# Editing a minibinder against a class E sortase

The target was a class E sortase from Micrococcales, possibly a single domain of it.

Target sequence: MHLPTVGELRPVAQGVALPILNLGVLGHYPSTDLPGEVGNFAVAGHRTTYGAPLWSIGELRPGDPVVVETAEGWHVYDLDRTEIIAPTQTEVIADVPGEPGAEPTQAWMVMTACHPKFSAAQRIAAFALLDRFVPRADGPPPEVGG

Starting minibinder: DNRMRIRQQLLDLYEQQVYKPKFIREEKDSKGYTYIYLLINTSAPSLRYRLVIRFDPEGELIDPRAKKQ

Predicted starting complex, target first:
């Protein structure tokens, strides 16, 4: 997953268990959708520990690209908003973020990390909407140096 | 050995996701912190990520504040 405006590129592994996240990678919530799907592609990562893949999540601005690269190509998302949430607010990973049980009509993604830095008191969630998919055959999009 | 295991697992995950990680160098500062410099080649020839991973003297992976080049 690329965060070009903050200069980050980290792998996304399946699962959110600590042995996975402690590698300094992002973890995909297994019950949530895949990149590009209508629904919600939800990931977690450490904010200030274990390589801190989401150290700069609070610096992201609306319209900043989030690019999830797969073998099929590039899923280009645009950051929509960030929210400070309680650690128990699991509705952020619902298919419609914040609306459990609602039928999704858009392709969302969410990144979650601890908030503030050096604390687990809260979480920061960054929500992005799918802008487009770029097939592998078309080459990398401009957001990732194409 | 913990540093070596974590480094290898991280490199493997990058490769599984179509990236080409390259080890550049390893440094240790006067306080015993280890810095590992990696270059992550992407599908775009003009875009390469410089990644610095930092380990404390006990071998635990820690924050990225040591992003100095």
């Amino acid at each position: 997953m690329h965060l070009p405006t903050v200069g980050e590129l980290r792998p996304v592994a399946q699962g959110v268990a600590l042995p996975i996240l402690n590698l300094g990678v992002l973890g995909h919530y297994p019950s949530t959708d895949l990149p590009g799907e209508v629904g919600n592609f939800a990931v977690a990562g450490h904010r200030t520990t274990y390589g801190a893949p989401l150290w700069s999540i609070g610096e992201l601005r609306p319209g900043d690209p989030v690019v999830v690269e797969t073998a099929e190509g590039w899923h280009v998302y645009d950051l929509d908003r960030t929210e400070i949430i309680a650690p128990t607010q699991t509705e952020v990973i619902a298919d419609v973020p914040g609306e459990p049980g609602a039928e999704p009509t858009q392709a969302w993604m969410v990144m979650t990390a601890c908030h503030p830095k050096f604390s687990a008191a809260q979480r920061i969630a960054a929500f992005a909407l799918l802008d487009r998919f770029v097939p592998r055959a078309d080459g990398p999009p401009p957001e990732v140096g194409g | 050995d913990n540093r070596m295991r974590i480094r290898q697992q991280l490199l493997d995950l990058y490769e599984q996701q179509v990236y080409k990680p390259k080890f550049i160098r390893e440094e240790k500062d006067s306080k015993g912190y280890t810095y590992i410099y990696l270059l992550i080649n992407t599908s775009a020839p003009s875009l390469r990520y410089r990644l610095v991973i930092r380990f404390d003297p006990e071998g635990e992976l820690i924050d990225p504040r040591a992003k100095k080049q």

Every structure and binding effect described here was predicted by computation, and none was measured.

## The binder's strands and first helix

Step 1 applied L51D and R65L to the starting design, the first incumbent, and predicted binding was weaker. Binder R65 had rested against target W55, while L51 had no consistent partner. The variant could not be placed reliably on the target. Losing the arginine may have mattered, as may putting a charge into strand 3.

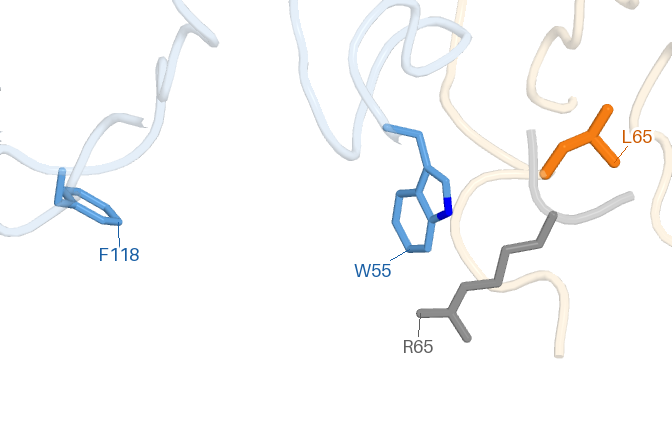
R65L is shown near target W55 and F118, with the old side chain gray, the new one orange and target residues blue. Here and below, any dashes link polar atoms that lie close in one sampled model; some don't hold up in repeat predictions, and the text doesn't count them.

Step 2 paired Q17F with I62A and gave a much poorer predicted binder. Q17, in helix 1, had lain against target P11 and V12 and hydrogen-bonded to the V12 backbone; I62 had only grazed target Y50 and G51. No trustworthy pose emerged. Phenylalanine cannot replace an amide's hydrogen bond, a plausible but unisolated cause.

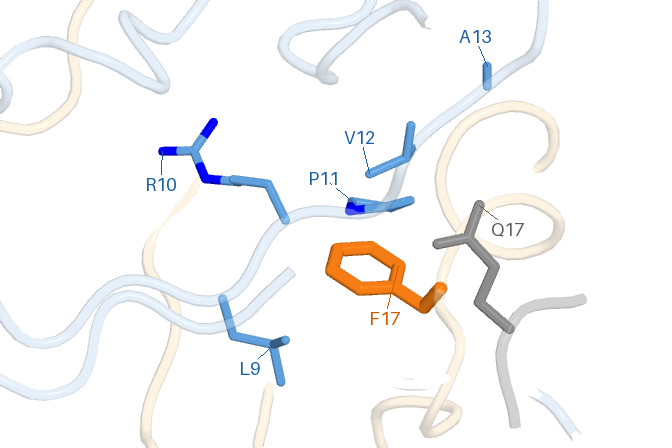
Q17F is overlaid on the earlier pose beside target residues L9 to A13.

In step 3, Y49S alone was computed to be strongly unfavorable. The tyrosine had reached from strand 3 across target G7, E8 and L9. With serine the binding mode became uncertain, suggesting that this stretch needed a broad side chain to cover it.

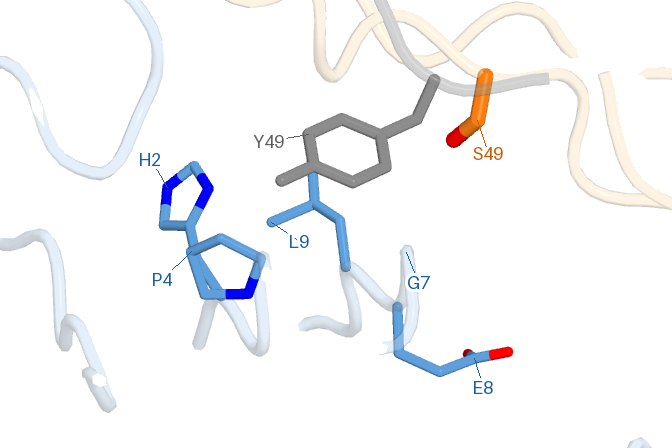
Y49S is shown with target H2, P4, G7, E8 and L9.

With Q9S in step 4, the modelled interaction got much weaker. Binder Q9 had leaned from helix 1 onto target L23, and the variant had no dependable pose. Serine was probably too short to supply that contact, and it also favors helices less than glutamine does.

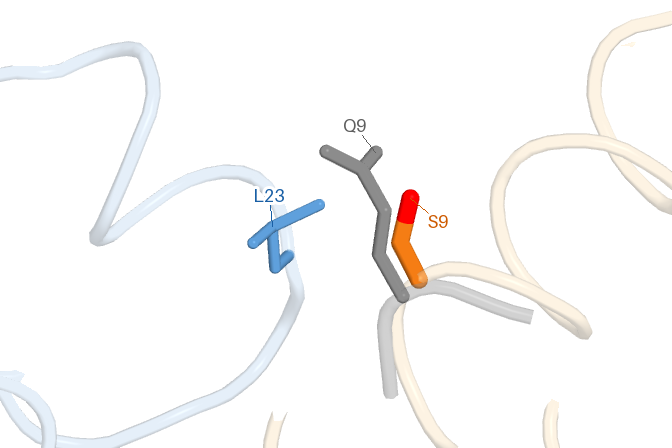
Q9S is overlaid on the earlier pose next to target L23.

## Around target E69 and V144

Step 5 combined Y19F and I62S, which were expected to hurt. Y19, in strand 1, had touched target H2, L9 and E69 and hydrogen-bonded to H2 and E69. Phenylalanine lacks the hydroxyl for such bonds, but peripheral I62 changed too, and the variant's uncertain placement left the cause open.

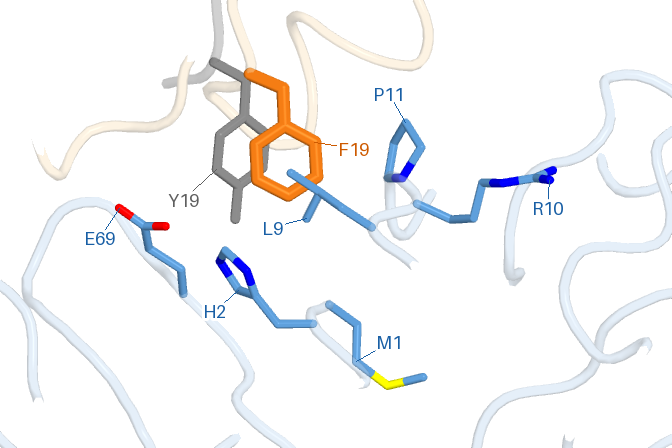
Y19F is overlaid on the earlier pose among target H2, L9, E69 and their neighbors.

A44E with L47Y, in step 6, made a poorer predicted binder. Loop residue A44 had sat against target P140 and G145, and strand residue L47 against target V144. No convincing complex formed in the model. Both replacements were larger and more polar, perhaps too much so for this patch.

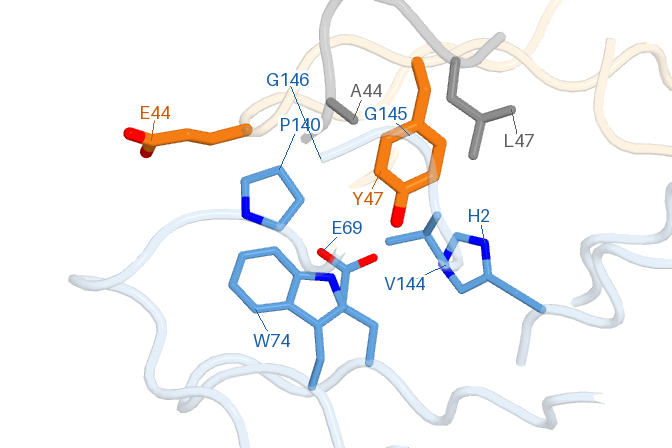
L47Y and A44E are overlaid on the earlier pose near target P140, V144 and G145.

Step 7 made the single edit V18G, and predicted binding was much stronger. The loop valine had touched target E69, whereas glycine had no lasting contact. Binder N41 replaced S43 in hydrogen bonding to E69, L10 gained contact with target L23, and Y49 met target H2 while leaving E8. Glycine's small size and backbone freedom may have let the binder settle better. This design became the incumbent.

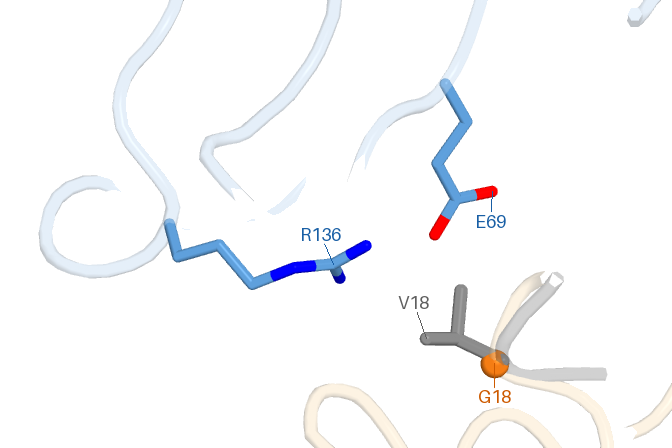
V18G is shown with target E69 and R136.

## Helix 1, strands 3 and 4, and the loops

In step 8, I6V plus K67H was computed to be unfavorable. Binder position 6 brushed target L23 with either residue. K67, however, had hydrogen-bonded to the backbone of target V6 and lain along target E8, and histidine kept neither contact. The pose shifted, undoing the L10 and N41 gains of step 7. Lysine's reach may have been missed, though its effect was not isolated.

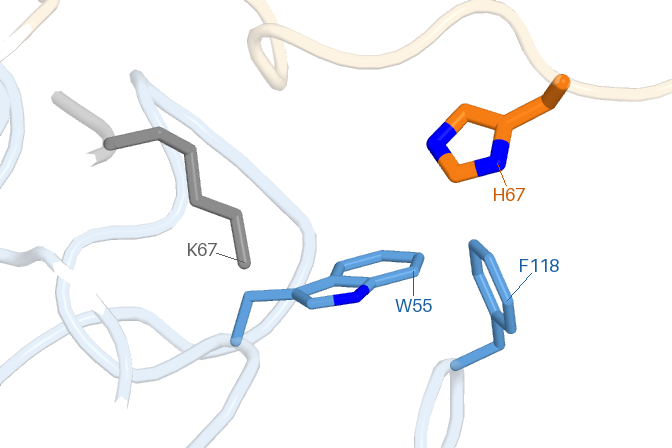
K67H is shown near target W55 and F118, with the old binder overlaid on the new pose.

Step 9 introduced Q17L and I62L, and the modelled interaction weakened sharply. The variant's position on the target was unresolved. I62 had been marginal to the interface, while leucine at 17 could not reproduce glutamine's hydrogen bond to target V12, making that the likelier cause.

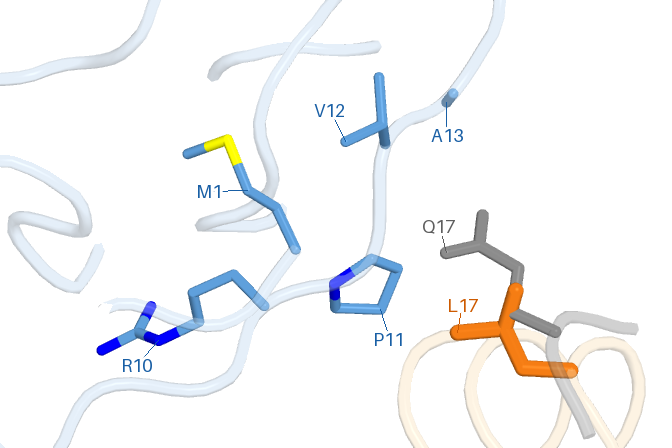
Q17L is shown beside target M1 and R10 to A13.

L47A and Y49H, together in step 10, were expected to hurt greatly. Alanine only skimmed target V144, which leucine had covered. Histidine touched target E8 and L9 but lost tyrosine's hydrogen bond and packing with target H2, and the pose moved. Shrinking both strand 3 residues probably left this face poorly filled.

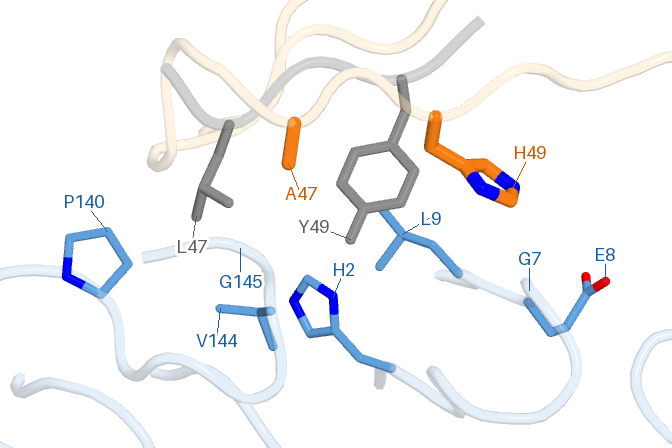
Y49H and L47A are shown with target H2, E8, L9, V144 and nearby residues.

After A44V in step 11, predicted binding was weaker. Valine touched target P140 just as alanine had, but the binder shifted, losing its L10 contact with target L23 and its hydrogen bonds from N41 to target E69 and from P64 to target R10. The loop may have had little room for a branched side chain.

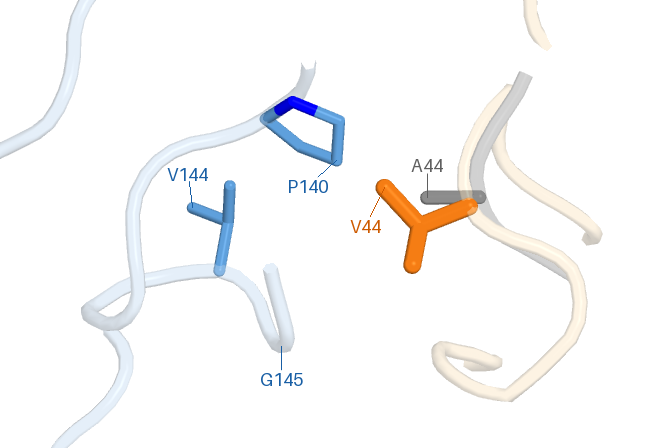
A44V is shown near target P140, V144 and G145, with the old binder overlaid on the new pose.

Step 12, L47F with L61A, produced a far poorer predicted binder. The two leucines had met target V144 and L23, respectively, and without them no pose was credible. A bulky ring at one site, lost hydrophobic cover at the other, or both could have been responsible.

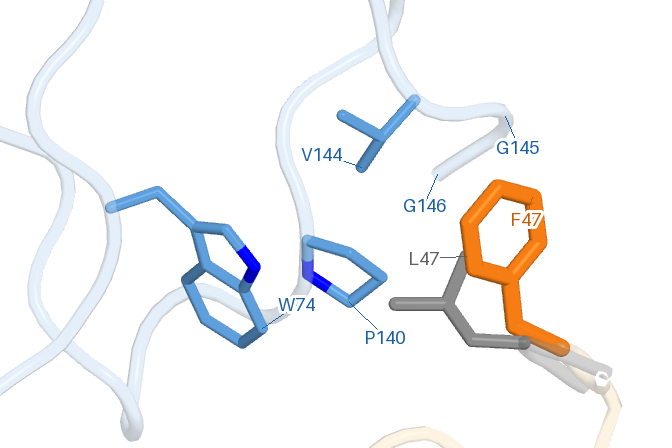
L47F is overlaid on the earlier pose near target W74, P140 and V144.

Step 13 tested R65N alone, and it was computed to be unfavorable. In the incumbent, R65 formed a salt bridge with target E8 and a hydrogen bond to the target G51 backbone, despite lying near positively charged target R10. Asparagine held no stable contact, and neighboring binder P64 lost its hold on target R10 and G24. Arginine's length and charge apparently outweighed any repulsion.

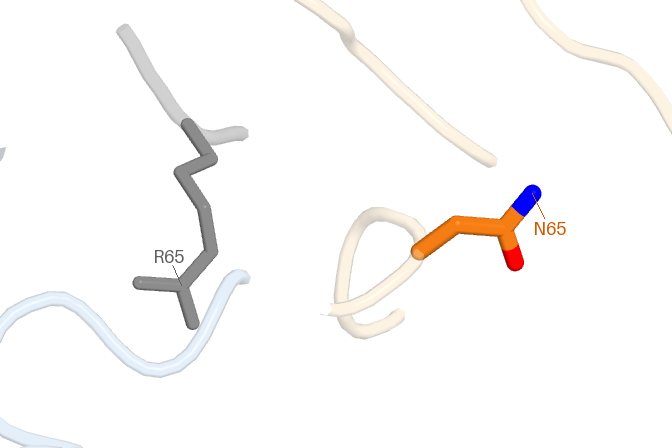
R65N is shown with the old binder overlaid on the new pose and no target residue near enough to draw.

With L10I and Q17A in step 14, the modelled interaction got far weaker. Isoleucine preserved the contact with target L23. Alanine, though, hardly reached target P11 and lost both packing and hydrogen bonding with target V12, which pointed toward position 17.

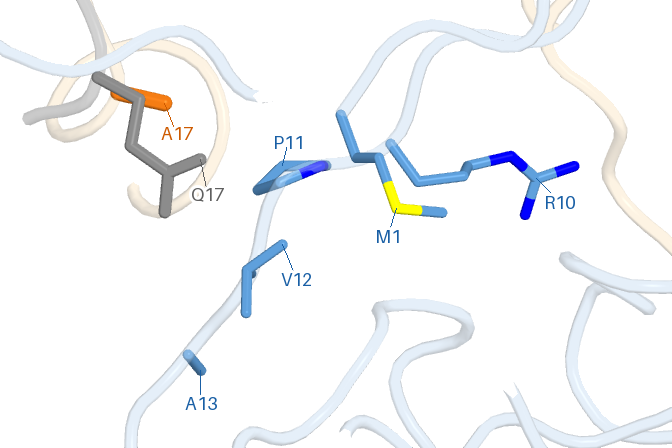
Q17A is shown beside target M1 and R10 to A13.

## The faces toward target L9, P11 and L23

Step 15 brought Y19W and D63S, which were expected to help. Tryptophan lay against target H2 and L9 and kept a hydrogen bond to target E69, though not to H2. In strand 4, serine made lighter contact with target G51 than aspartate had, and binder S43 gained target W74. A larger ring that could still donate a hydrogen bond may have suited the site, but the credit could not be divided. Both edits entered the incumbent.

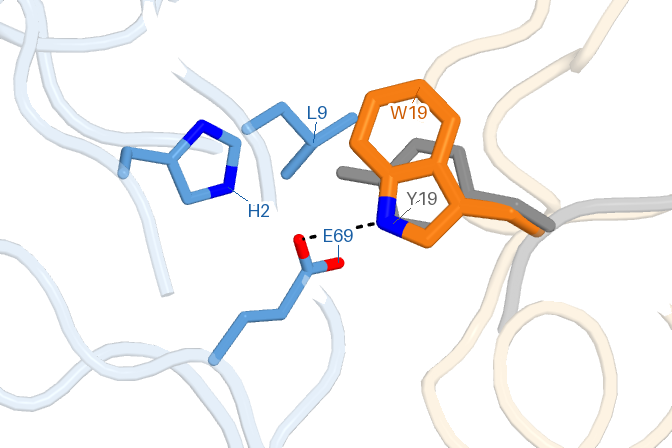
Y19W is shown with target H2, L9 and E69.

L10I on its own, in step 16, left predicted binding essentially unchanged, so the incumbent stayed. Isoleucine touched target L23 more lightly, while binder L13 picked up target V25. This tolerance, although seen in a later design, further implicated Q17A in step 14.

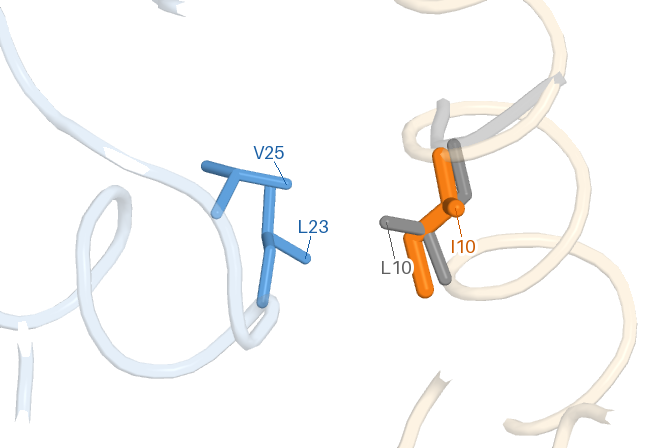
L10I is shown with target L23 and V25.

Step 17 joined Q17L to S63H, and predicted binding was much weaker. Histidine rested on target G51. Leucine kept contact with target P11 but gave up V12 and its backbone hydrogen bond, suggesting that hydrophobic bulk was no substitute for glutamine's amide, although S63H may have contributed.

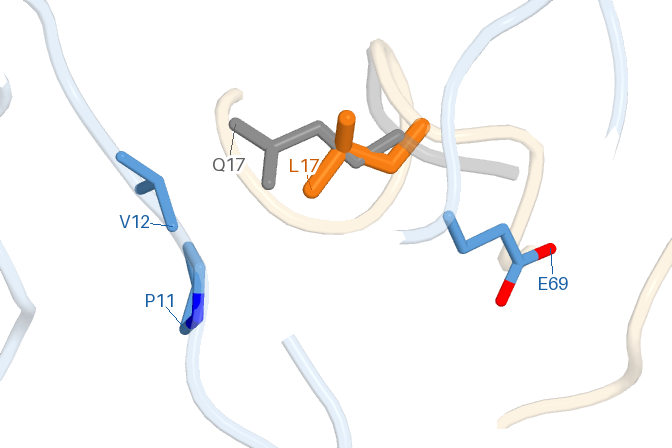
Q17L is shown with target P11, V12 and E69.

## The loop by target P140 and the helix by V12

In step 18, T42V with A44G gave a better predicted binder. Position 42 grazed target R136 before and after, and glycine eased away from target P140. Binder L47 now reached P140 and N41 hydrogen-bonded to R136, while L61 left target Y50. A slimmer loop may have let its neighbors approach, consistent with the A44V result, though neither edit was tested alone. The pair was carried into the incumbent.

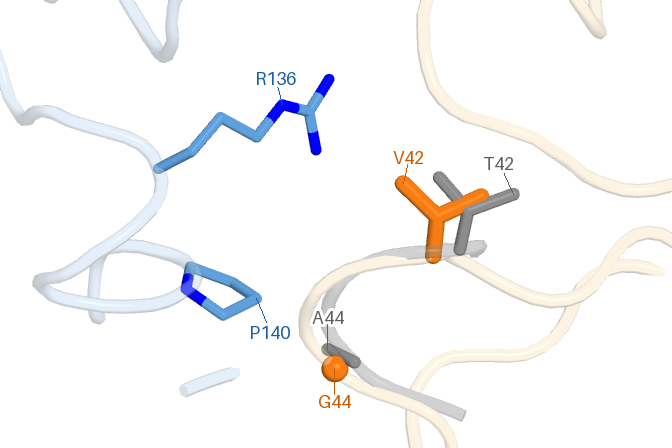
A44G and T42V are shown with target R136 and P140.

Q17N and G44S, in step 19, were computed to be highly unfavorable. Serine restored contact with target P140. Asparagine touched target P11 but missed V12, and binder Y14 lost its hydrogen bond to the target L9 backbone. An amide one carbon shorter seemed unable to span the gap, though the serine could have shared the blame.

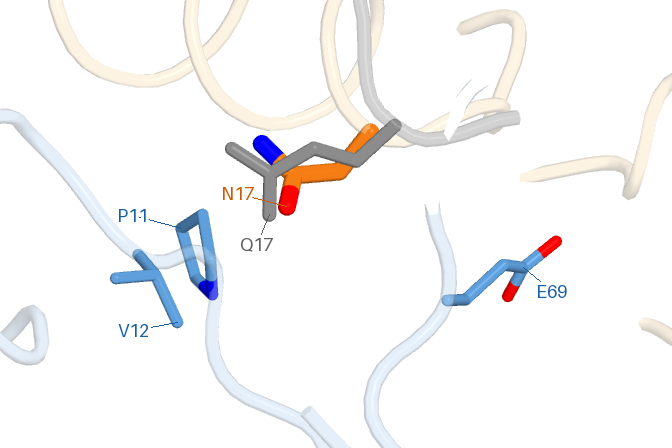
Q17N is shown with target P11, V12 and E69.

## The interface as a whole

The best design came from step 18 and carried V18G, Y19W, T42V, A44G and D63S. Its predicted binding was far stronger than the start's, and its interface was modelled with confidence.

Final minibinder: DNRMRIRQQLLDLYEQQGWKPKFIREEKDSKGYTYIYLLINVSGPSLRYRLVIRFDPEGELISPRAKKQ

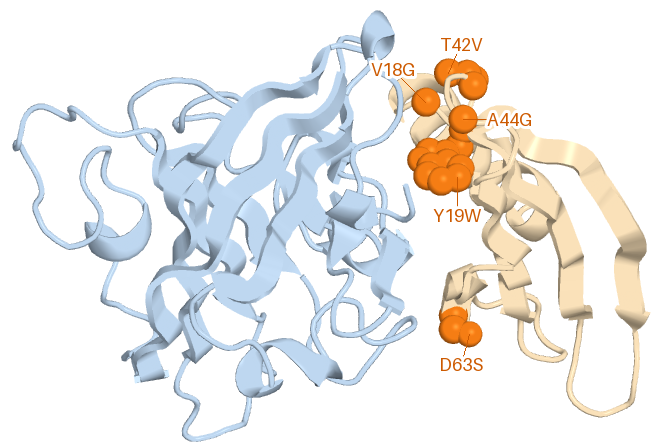
The final complex is shown with the target pale blue, the binder pale orange and side chains that differ from the start as orange spheres.

The predictions favored a binder that covered target L9 to A13 and hydrogen-bonded to its backbone. Binder L13, Y14 and Q17 did this from helix 1. Glutamine appeared to have the right length and polarity at 17: every replacement was predicted to bind far more weakly, although each came with a second edit. Target L9 was also covered by aromatic residues at binder positions 19 and 49, with a hydrogen-bond donor at 19 serving target E69.

Target L23 was enclosed by binder I6, Q9, L10, L61 and P64. The predictions favored glutamine over serine at 9 and accepted leucine or isoleucine at 10. Elsewhere they preferred arginine to asparagine at 65, near target G51. The favored design also kept L47 against target P140 and V144, and polar N41 and S43 facing target R136, with N41 also bonding to E69.

Loop positions did best when small, with glycine clearly favored over valine at 18 and more tentatively preferred at 44. The predictions argued against adding bulk at 44, shortening the side chains at 9, 49 or 65, and giving up the hydrogen bond from Q17 to the target V12 backbone.